# Binding a greasy groove with a charged rim on MraZ

The target is MraZ, a bacterial transcriptional regulator, here from an unclassified member of the Pelagibacteraceae; the sequence may be one domain of the protein. The binder is a 72-residue minibinder that meets it mainly through two helices. Everything below, structures and outcomes alike, is computed, and no assay stands behind it.

Target sequence: MIMFLSSFFGIIDSKNRIAIPSSYRATIKETKEKVYLFKSLKYPCLEIHLASKINSLVKSFDEKDFFSKKNDHFKTAILSDLEEINIDNDGRFTLRETHQLFSKIKKEILFIGKGNHFEIWQQDLGEKHKLESRKKFK

Starting design: DDEDEIAYLARKPFKEFFRELLERLDGAGEDAVELAEAAHEILAQFYYPDDPEGAEEQRRAFEEVVEDYRQQ

The two are predicted to dock like this:
């Protein structure tokens, strides 16, 4: 079972690199899957998902004839924002400027586990999201 | 700083995404809305499986985006 739990503090360094928490790296390594990063449609944060989840999403689009080969521009508009991230030997990846602008990450980061994926937040926004979530949940 | 954070959390990335999608598809005429609606069905299932209340809220937000697009 794939589990991204808890939350972790992090920082983006002067070379725009982010160190993924060691427990999350261990989970990713155990799956032997590639991981993808994208701008969340749900929250003003970034999401990291395993390739199998992303492949499922792509398959859903392919199963609709409407999105088939004749709508290639549509597939480009949707899929071009997915980024396969490369985690280096130090457990870091480089965060692109477009993702930094979207998330408002400048230095401090909060990682939030969501079970089958995790999110990368600007620290203060992530903390407020956690508080807001607790209010809505009984 | 707190006001900036609260304002940013109130942003609706879902609406922003579909506004941009419709702009990218503009020129397809009626097909732009049909493509966006089909995409919305798939993405809502991806983000809101087993959450009918959340899915309904996002559907209403999507409908606002389509209405704004049609008024252009």
């Amino acid at each position: 079972m794939i589990m991204f739990l808890s939350s972790f503090f992090g920082i983006i360094d002067s070379k725009n690199r982010i160190a993924i928490p060691s427990s999350y790296r261990a989970t990713i390594k155990e799956t032997k899957e590639k991981v993808y990063l994208f701008k969340s449609l749900k929250y003003p944060c970034l999401e990291i998902h395993l390739a199998s989840k992303i492949n499922s999403l792509v398959k859903s689009f392919d199963e609709k004839d409407f999105f088939s080969k004749k709508n290639d521009h549509f597939k480009t508009a949707i899929l071009s924002d997915l980024e396969e991230i490369n985690i280096d030997n130090d457990g870091r990846f480089t965060l692109r400027e477009t993702h930094q602008l979207f998330s408002k990450i400048k230095k401090e980061i909060l990682f939030i586990g969501k079970g089958n994926h995790f999110e990368i937040w600007q620290q203060d926004l992530g903390e407020k999201h956690k508080l807001e979530s607790r209010k809505k949940f009984k | 700083d707190d006001e900036d954070e609260i304002a940013y959390l109130a942003r609706k990335p879902f609406k922003e995404f579909f506004r941009e999608l419709l702009e990218r598809l503009d020129g397809a005429g009626e097909d732009a809305v049909e493509l966006a609606e089909a995409a919305h069905e798939i993405l809502a299932q991806f983000y809101y499986p087993d959450d009918p209340e959340g899915a309904e809220e996002q559907r209403r937000a999507f409908e606002e985006v389509v209405e704004d697009y049609r008024q252009q």

The site poses a mixed chemical problem. Part of the target's surface is strongly hydrophobic, with F61, F66, F67 and F74 close together and L57 and I78 nearby. Around it lie charged residues of both signs: K42, E47, K70, D81, K128 and E132. A binder has to bury greasy side chains in the middle while matching charges at the edges, where a misplaced charge can repel. Each step below makes its substitutions together on the reference, the best design so far.

## 1. D2E and Y8D

D2 lies in the loop before helix 1 and forms a salt bridge with the target's K128. Y8, in helix 1, packs on P44, K104 and L125 and hydrogen-bonds to the backbone of F102. D2E lengthens an acid; Y8D swaps an aromatic ring for a small charged group.

The affinity of the D2E, Y8D variant for the target is estimated to be lower than that of the reference, which stays. The model gives no reliable pose for either new residue, so their contacts are unknown. Aspartate cannot replace the tyrosine's greasy surface, which may be part of the loss.

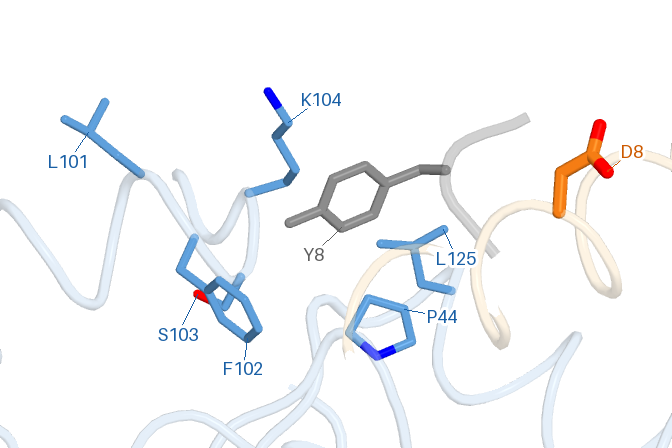
Y8D, with the old side chain in gray, the new one in orange and target residues P44, F102, K104 and L125 in blue; the variant is laid onto the earlier design's pose. The close-ups each come from a single predicted structure, whose polar contacts are dashed; the text follows the consensus of the predictions, so the two can differ.

## 2. Y8F and E41F

Y8 returns, this time with its ring kept and its hydroxyl removed. E41, in helix 2, makes only marginal contact with the target's K64, and E41F replaces its charge with an aromatic ring.

As a variant of the reference, Y8F with E41F is predicted to be a weaker binder of the target, and the reference is unchanged. The predicted complex is again too uncertain to show new contacts. Phenylalanine cannot make the tyrosine's hydrogen bond to F102, a plausible cost, though E41F may share the blame.

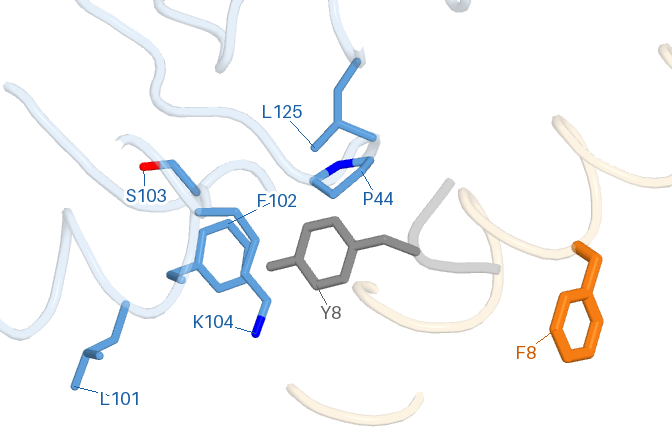
Y8F beside target residues P44, F102, K104 and L125, with the variant laid onto the earlier design's pose.

## 3. E34P and I42L

Both positions are in helix 2. E34 packs on the target's F66, while I42 sits deeper, against S60, F61, K64 and F67. E34P introduces a proline into the helix; I42L exchanges one greasy side chain for another of the same size.

E34P, I42L and predicted binding to the target: the direction is downward, and the reference stands. No contacts can be read with confidence for P34 or L42. Proline tends to disrupt helices, so E34P is the likelier problem, but the pair was not separated.

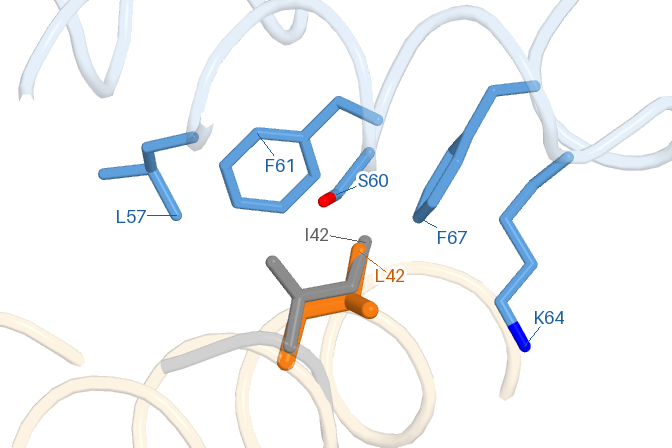
I42L next to target residues L57, S60, F61, K64 and F67.

## 4. L9K and Y47W

L9, in helix 1, packs on the target's P44, W121, L125 and K128. Y47, near the end of helix 2, packs on L41, K42 and E47 and hydrogen-bonds to the backbone of L41. L9K puts a positive charge in a greasy spot, and Y47W brings in a larger aromatic ring.

In the L9K, Y47W variant, the interaction with the target is predicted to be weakened, so the reference carries on. Neither new side chain has a dependable modelled position. Lysine suits the hydrophobic neighbors of L9 poorly, and K128 has the same charge, which could explain some of the loss.

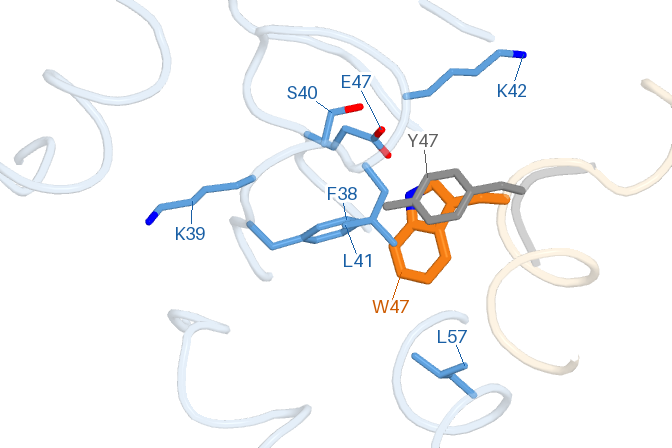
Y47W among target residues F38, S40, L41, K42, E47 and L57.

## 5. F46V and Y47F

These neighbors close helix 2. F46 packs on the target's F38, H49, K53 and L57; Y47 has the contacts with L41, K42 and E47 described above. F46V trims a ring to a small branched side chain, and Y47F removes a hydroxyl.

The affinity of the F46V, Y47F variant for the target is estimated to be higher than that of the reference, and this design becomes the new reference. The pose shifts: F47 takes over the contacts F46 had with F38, H49, K53 and L57, while V46 packs on K53 and L57 and its backbone hydrogen-bonds to K53. A ring without a hydroxyl probably suits this largely greasy spot. Y8 loses its contacts with P44 and F102 in the new pose, so the gain has a price.

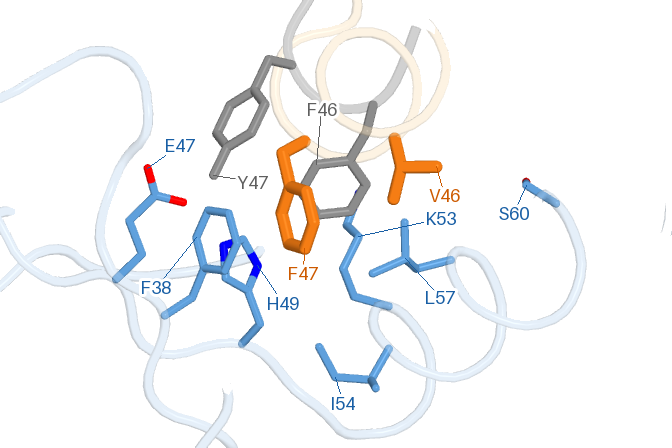
F46V and Y47F against target residues F38, H49, K53, I54 and L57.

## 6. L9F and A39V

In the new reference, L9 packs on the target's P44 and L125, and A39, in the middle of helix 2, on F74. Both substitutions add hydrophobic bulk: L9F a ring, A39V a slightly larger aliphatic group.

As a variant of the reference, L9F with A39V is predicted to be a weaker binder of the target, and neither change is kept. V39 now meets F61 and F67, but F9 has only slight contact with P44 and K104, and I6 loses P44. The ring may simply be too large to fit well at position 9.

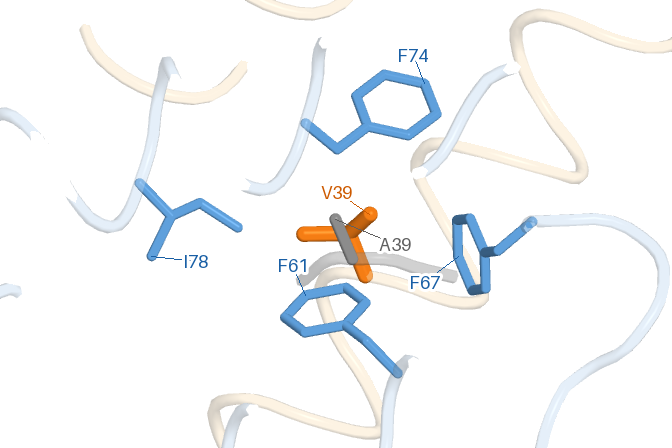
A39V near target residues F61, F67, F74 and I78.

## 7. L35E and Y48H

L35, in helix 2, packs on the target's F67. Y48, in the loop just after that helix, hydrogen-bonds to S40, E47 and the backbone of L41 and packs on L41 and K42. L35E places an acid in the greasy region; Y48H substitutes a smaller, more polar ring.

L35E, Y48H and predicted binding to the target: the direction is steeply downward, and the reference stays. The model offers no trustworthy contacts for either residue. A negative charge facing phenylalanine is a likely contributor, though Y48H could matter too.

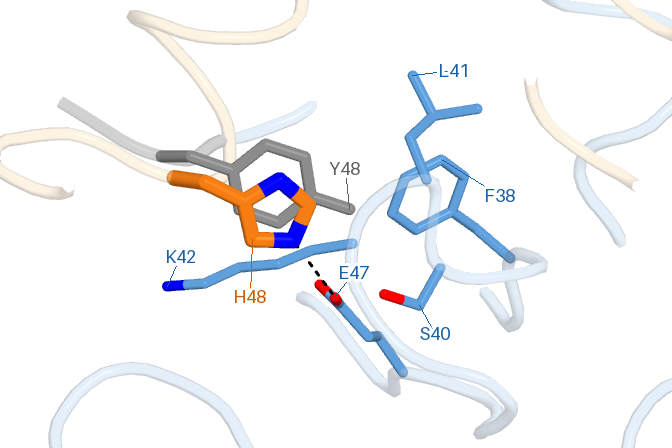
Y48H with target residues F38, S40, L41, K42 and E47.

## 8. E5D, L35A and L43S

E5, in helix 1, forms a salt bridge with the target's K128. L35 packs on F67, and L43, also in helix 2, packs on L41 and L57. E5D shortens the acid, L35A cuts back a greasy side chain, and L43S makes one small and polar.

In the E5D, L35A, L43S variant, the interaction with the target is predicted to be weakened, and the reference is retained. D5 still pairs with K128, and A35 still reaches F67 and F74, but S43 has little hold on L41 or L57. Lost hydrophobic surface in helix 2 is the probable reason, without showing which position matters more.

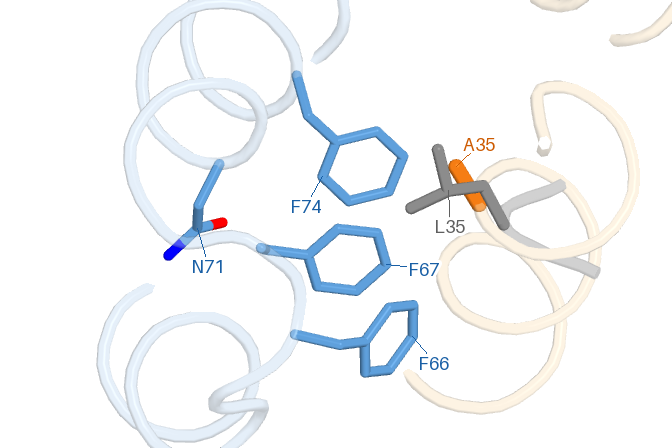
L35A beside target residues F66, F67, N71 and F74.

## 9. D4T and A28F

D4 sits in the loop before helix 1 and A28 in the loop between the helices. Neither has a lasting contact with the target. D4T removes a negative charge, and A28F adds a large aromatic ring.

The affinity of the D4T, A28F variant for the target is estimated to be higher than that of the reference, so it becomes the reference. F28 packs on K70 and H73, whereas T4 still touches nothing steadily. The new aromatic contact is a reasonable explanation, but D4T also leaves one less acid near E132, and the two effects are not separated.

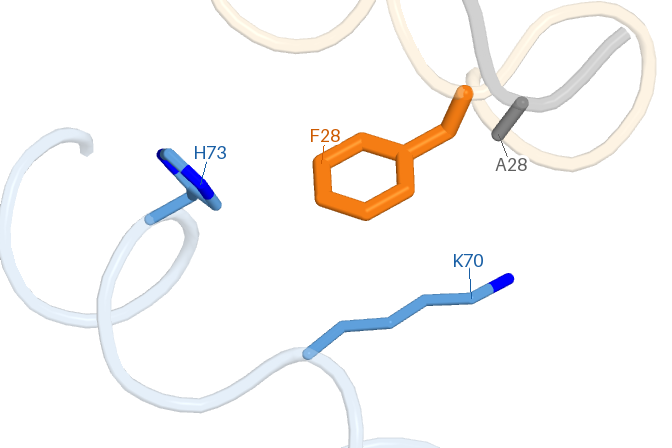
A28F beside target residues K70 and H73.

## 10. A10G and F17R

Both residues are in helix 1. A10 packs on the target's Y43 and F17 on L41. A10G removes the only side-chain carbon, and F17R trades a greasy ring for a long, positively charged side chain.

As a variant of the reference, A10G with F17R is predicted to be a weaker binder of the target, and the reference does not change. Yet R17 gains a salt bridge with D81, a hydrogen bond to the backbone of K39, and packing on K39, L41 and F102. The pose shifts, G10 loses its contact, and I6 loses P44, L125 and E132. Glycine also makes helices more flexible, so the loss need not come from R17.

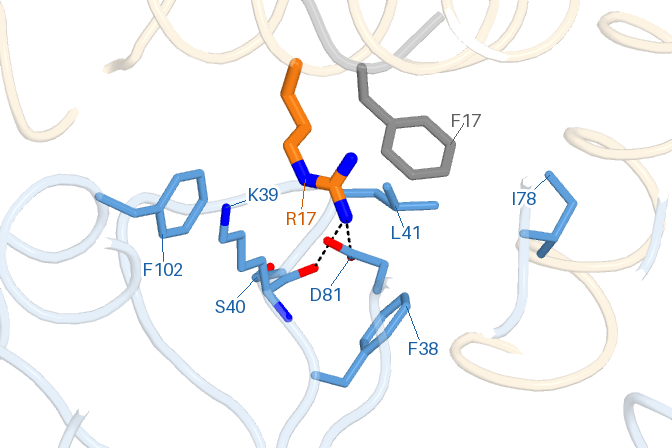
F17R among target residues K39, S40, L41, I78, D81 and F102.

## 11. E5Y and L21M

E5 still forms its salt bridge with the target's K128. L21, farther along helix 1, packs on A77 and I78. E5Y replaces the acid with an aromatic residue, and L21M substitutes a more flexible greasy side chain.

E5Y, L21M and predicted binding to the target: the direction is strongly downward, and the reference remains. Y5 packs on K128 and M21 keeps only I78, while L9 loses L125. Tyrosine is uncharged here and cannot restore the salt bridge, which probably accounts for part of the drop.

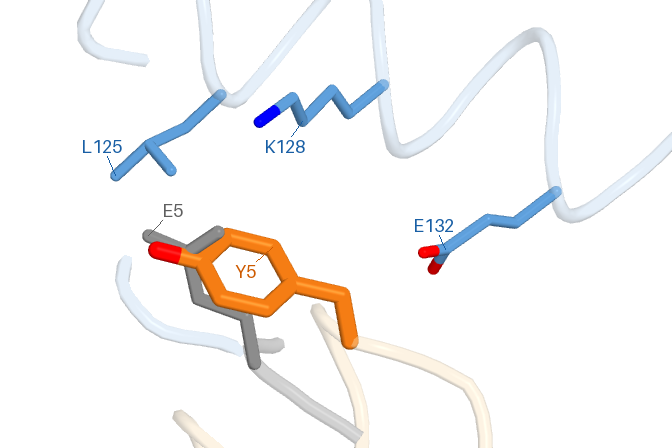
E5Y with target residues L125, K128 and E132.

## 12. E3S and E5K

E3, in the loop before helix 1, grazes the target's E132, and E5 pairs with K128. E3S removes one negative charge; E5K reverses another.

In the E3S, E5K variant, the interaction with the target is predicted to be greatly weakened, leaving the reference in place. Neither S3 nor K5 has a steady contact, and I6 loses L125 and E132. K5 has the same charge as K128, so repulsion is a likely cause.

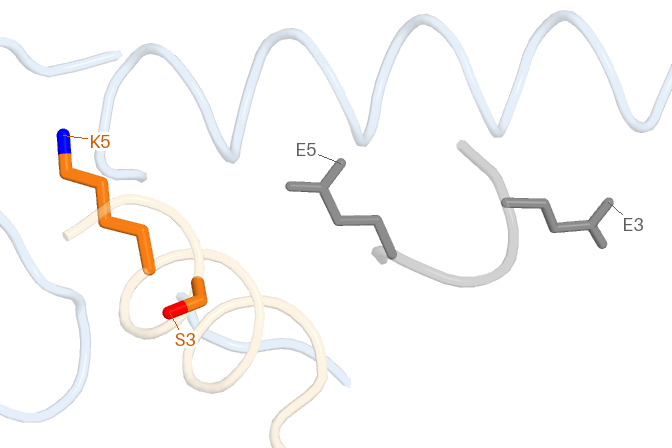
E3S and E5K, with the old binder laid onto the new pose; no target residue is close enough to be drawn.

## 13. D2E, E5K and L9F

Three earlier substitutions meet here in a new combination. D2 now only brushes the target's E132, E5 holds K128, and L9 packs on P44 and L125.

The affinity of the D2E, E5K, L9F variant for the target is estimated to be far lower than that of the reference, which continues. E2 and K5 make no steady contact, F9 packs on P44 and K104 but not L125, and I6 loses P44 and E132. The clash of charge between K5 and K128 again offers a plausible reason, with L9F a possible second one.

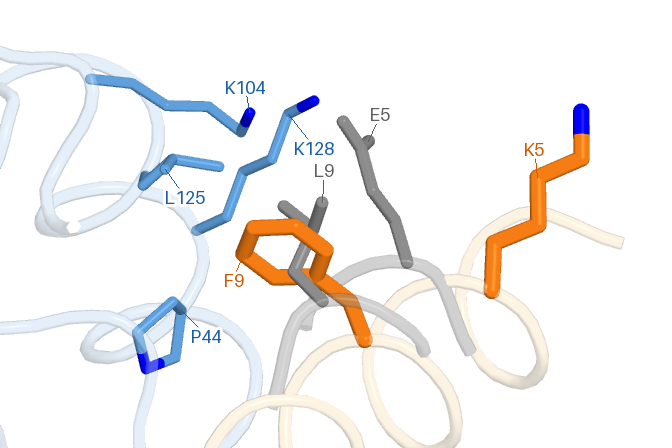
E5K and L9F near target residues P44, K104, L125 and K128.

## 14. A7E, P13V and F17R

All three sit in helix 1. A7 has no steady target contact, P13 packs on the target's F102, and F17 packs on L41. A7E adds an acid, P13V a branched greasy side chain, and F17R is tried again without A10G.

As a variant of the reference, A7E with P13V and F17R is predicted to be a stronger binder of the target, and it becomes the reference. E7 forms a salt bridge with K136; V13 packs on L41, K42, Y43, P44 and F102; R17 pairs with D81 and hydrogen-bonds to the backbone of K39 and S40. Opposite charges now meet at two places, which likely helps, though the three contributions cannot be divided.

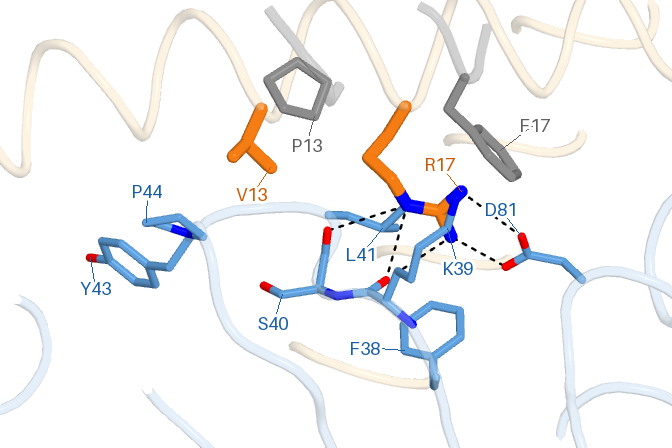
P13V and F17R among target residues K39, S40, L41, Y43, P44 and D81.

## 15. E5I, I6R and F28L

E5 still pairs with the target's K128. Next to it in helix 1, I6 packs on Y43, L125, K128, H129 and E132, and F28, in the loop between the helices, packs on K70, H73 and F74. E5I removes a charge, I6R adds one, and F28L gives up the ring.

E5I, I6R, F28L and predicted binding to the target: the direction is sharply downward, and the reference holds. I5 touches nothing steadily. R6 forms a salt bridge with E132 but comes close to K136, which has the same charge, and L28 loses K70. One new salt bridge apparently does not repay the lost greasy packing and the lost pairing with K128.

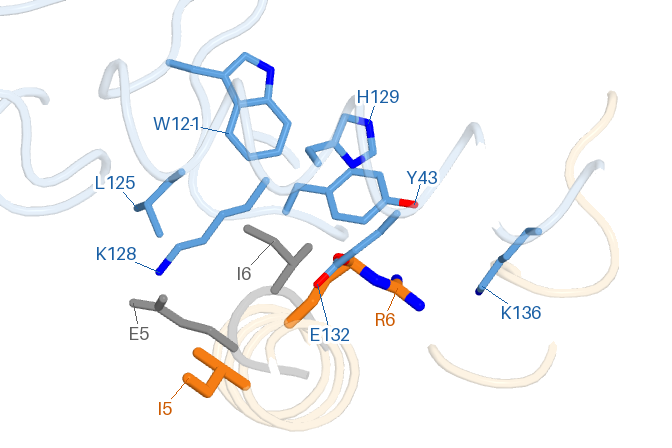
E5I and I6R beside target residues Y43, L125, K128, H129, E132 and K136.

## 16. E5D, R17K and Y48R

E5 pairs with the target's K128, and R17 has its salt bridge with D81 and hydrogen bonds to the backbone of K39 and S40. Y48 hydrogen-bonds to S40, E47 and the backbone of L41. E5D and R17K keep the charge in a different side chain, while Y48R replaces a ring with a positive charge.

In the E5D, R17K, Y48R variant, the interaction with the target is predicted to be weakened, and the reference is not replaced. D5 loses K128. K17 keeps D81 but not the backbone hydrogen bonds, and R48 gains a salt bridge with E47. Matching charge alone seems insufficient when the side chain's reach and other contacts change.

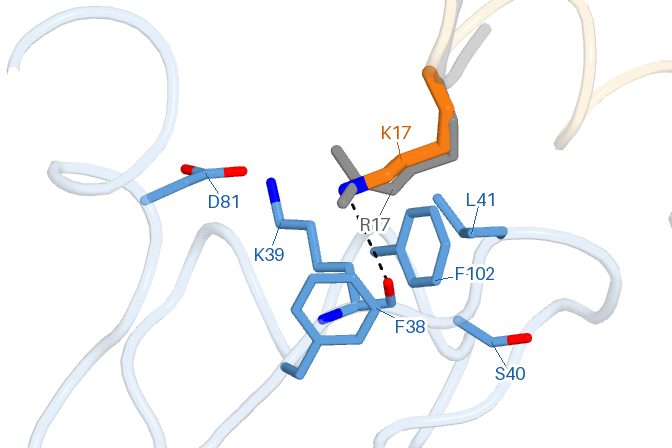
R17K with target residues K39, S40, L41, D81 and F102.

## 17. G27P and Y48L

G27, in the loop between the helices, does not touch the target, and Y48 has the hydrogen bonds just described. G27P stiffens the loop, and Y48L leaves a purely greasy side chain.

The affinity of the G27P, Y48L variant for the target is estimated to be close to that of the reference, which is kept. L48 still packs on L41 and K42 but loses all the hydrogen bonds, and P27 remains clear of the target. The contacts do not settle whether those bonds matter little or G27P offsets their loss.

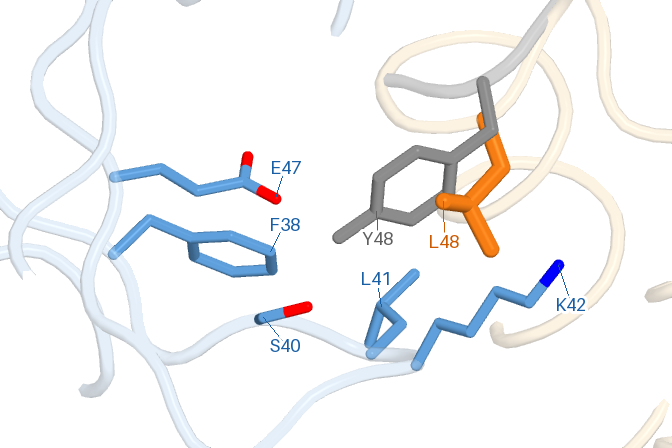
Y48L near target residues S40, L41, K42 and E47.

## 18. L9R and L43F

L9 packs on the target's P44, K104 and L125, and L43, in helix 2, on L57. L9R puts a positive charge in helix 1, and L43F enlarges a greasy side chain.

As a variant of the reference, L9R with L43F is predicted to be a weaker binder of the target, so the reference is final. F43 reaches F38, L41 and L57, but R9 drops K104, and V13 loses K42. Arginine shares its charge with K104, a likely drawback that the extra packing of F43 does not outweigh.

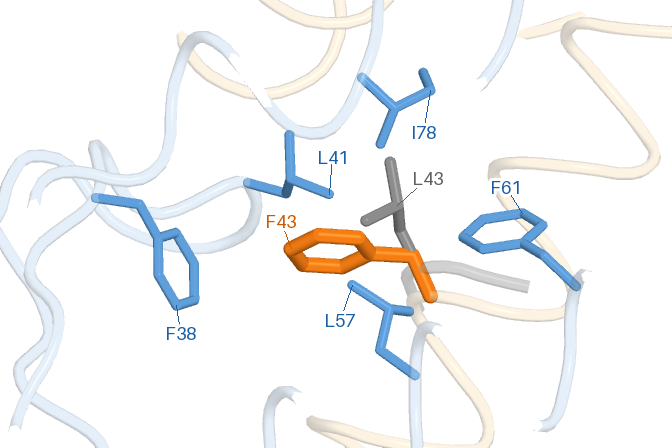
L43F among target residues F38, L41, L57, F61 and I78.

## The best design

The best design is the one from step 14. It differs from the start by D4T, A7E, P13V, F17R, A28F, F46V and Y47F, and it is predicted to bind far better than the starting design.

Final design: DDETEIEYLARKVFKERFRELLERLDGFGEDAVELAEAAHEILAQVFYPDDPEGAEEQRRAFEEVVEDYRQQ

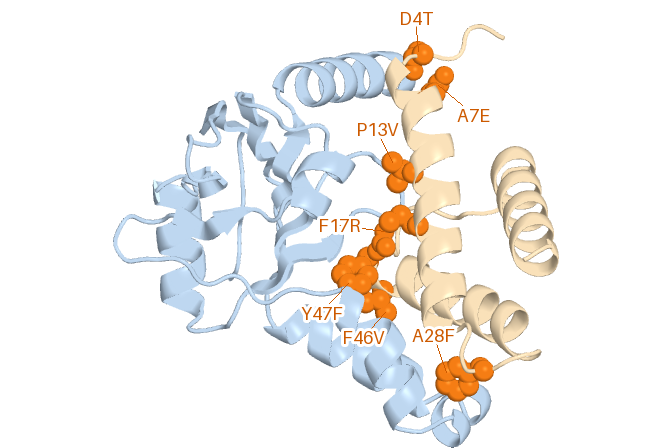
The whole final complex, with the target in pale blue, the binder in pale orange and the side chains that differ from the start shown as orange spheres.

## What this target wants from a binder

The predictions favor a greasy center. In helix 2, L35, A38, A39, I42 and L43 face the target's F61, F66, F67, F74 and L57, and F47 fills the spot by F38, H49, K53 and L57. Charged, polar or trimmed side chains at 35 and 43 appear only in weaker variants, but so does the larger L43F, so bulk alone is no remedy. Between the helices, an aromatic residue at 28 looks useful against K70 and H73.

Helix 1 needs both kinds of chemistry. Position 9 favors leucine: lysine, arginine and phenylalanine all occur in weaker variants. Positions 6 and 13 suit branched greasy side chains. Position 5 favors glutamate facing K128; aspartate, tyrosine, isoleucine and lysine all come with losses, and the lysine variants fall far. Glutamate at 7 can pair with K136, and arginine at 17 with D81, although F17R appears in both a weaker and a stronger variant, so its value depends on its companions.

Position 48 is less clear. Tyrosine makes several hydrogen bonds there, yet the variant with leucine is predicted to do about as well. The main things to avoid are acids facing the phenylalanines, positive charges near K104 and K128, and swaps that match a charge but sacrifice packing. Because every step combined substitutions, these are leanings, not verdicts on single residues.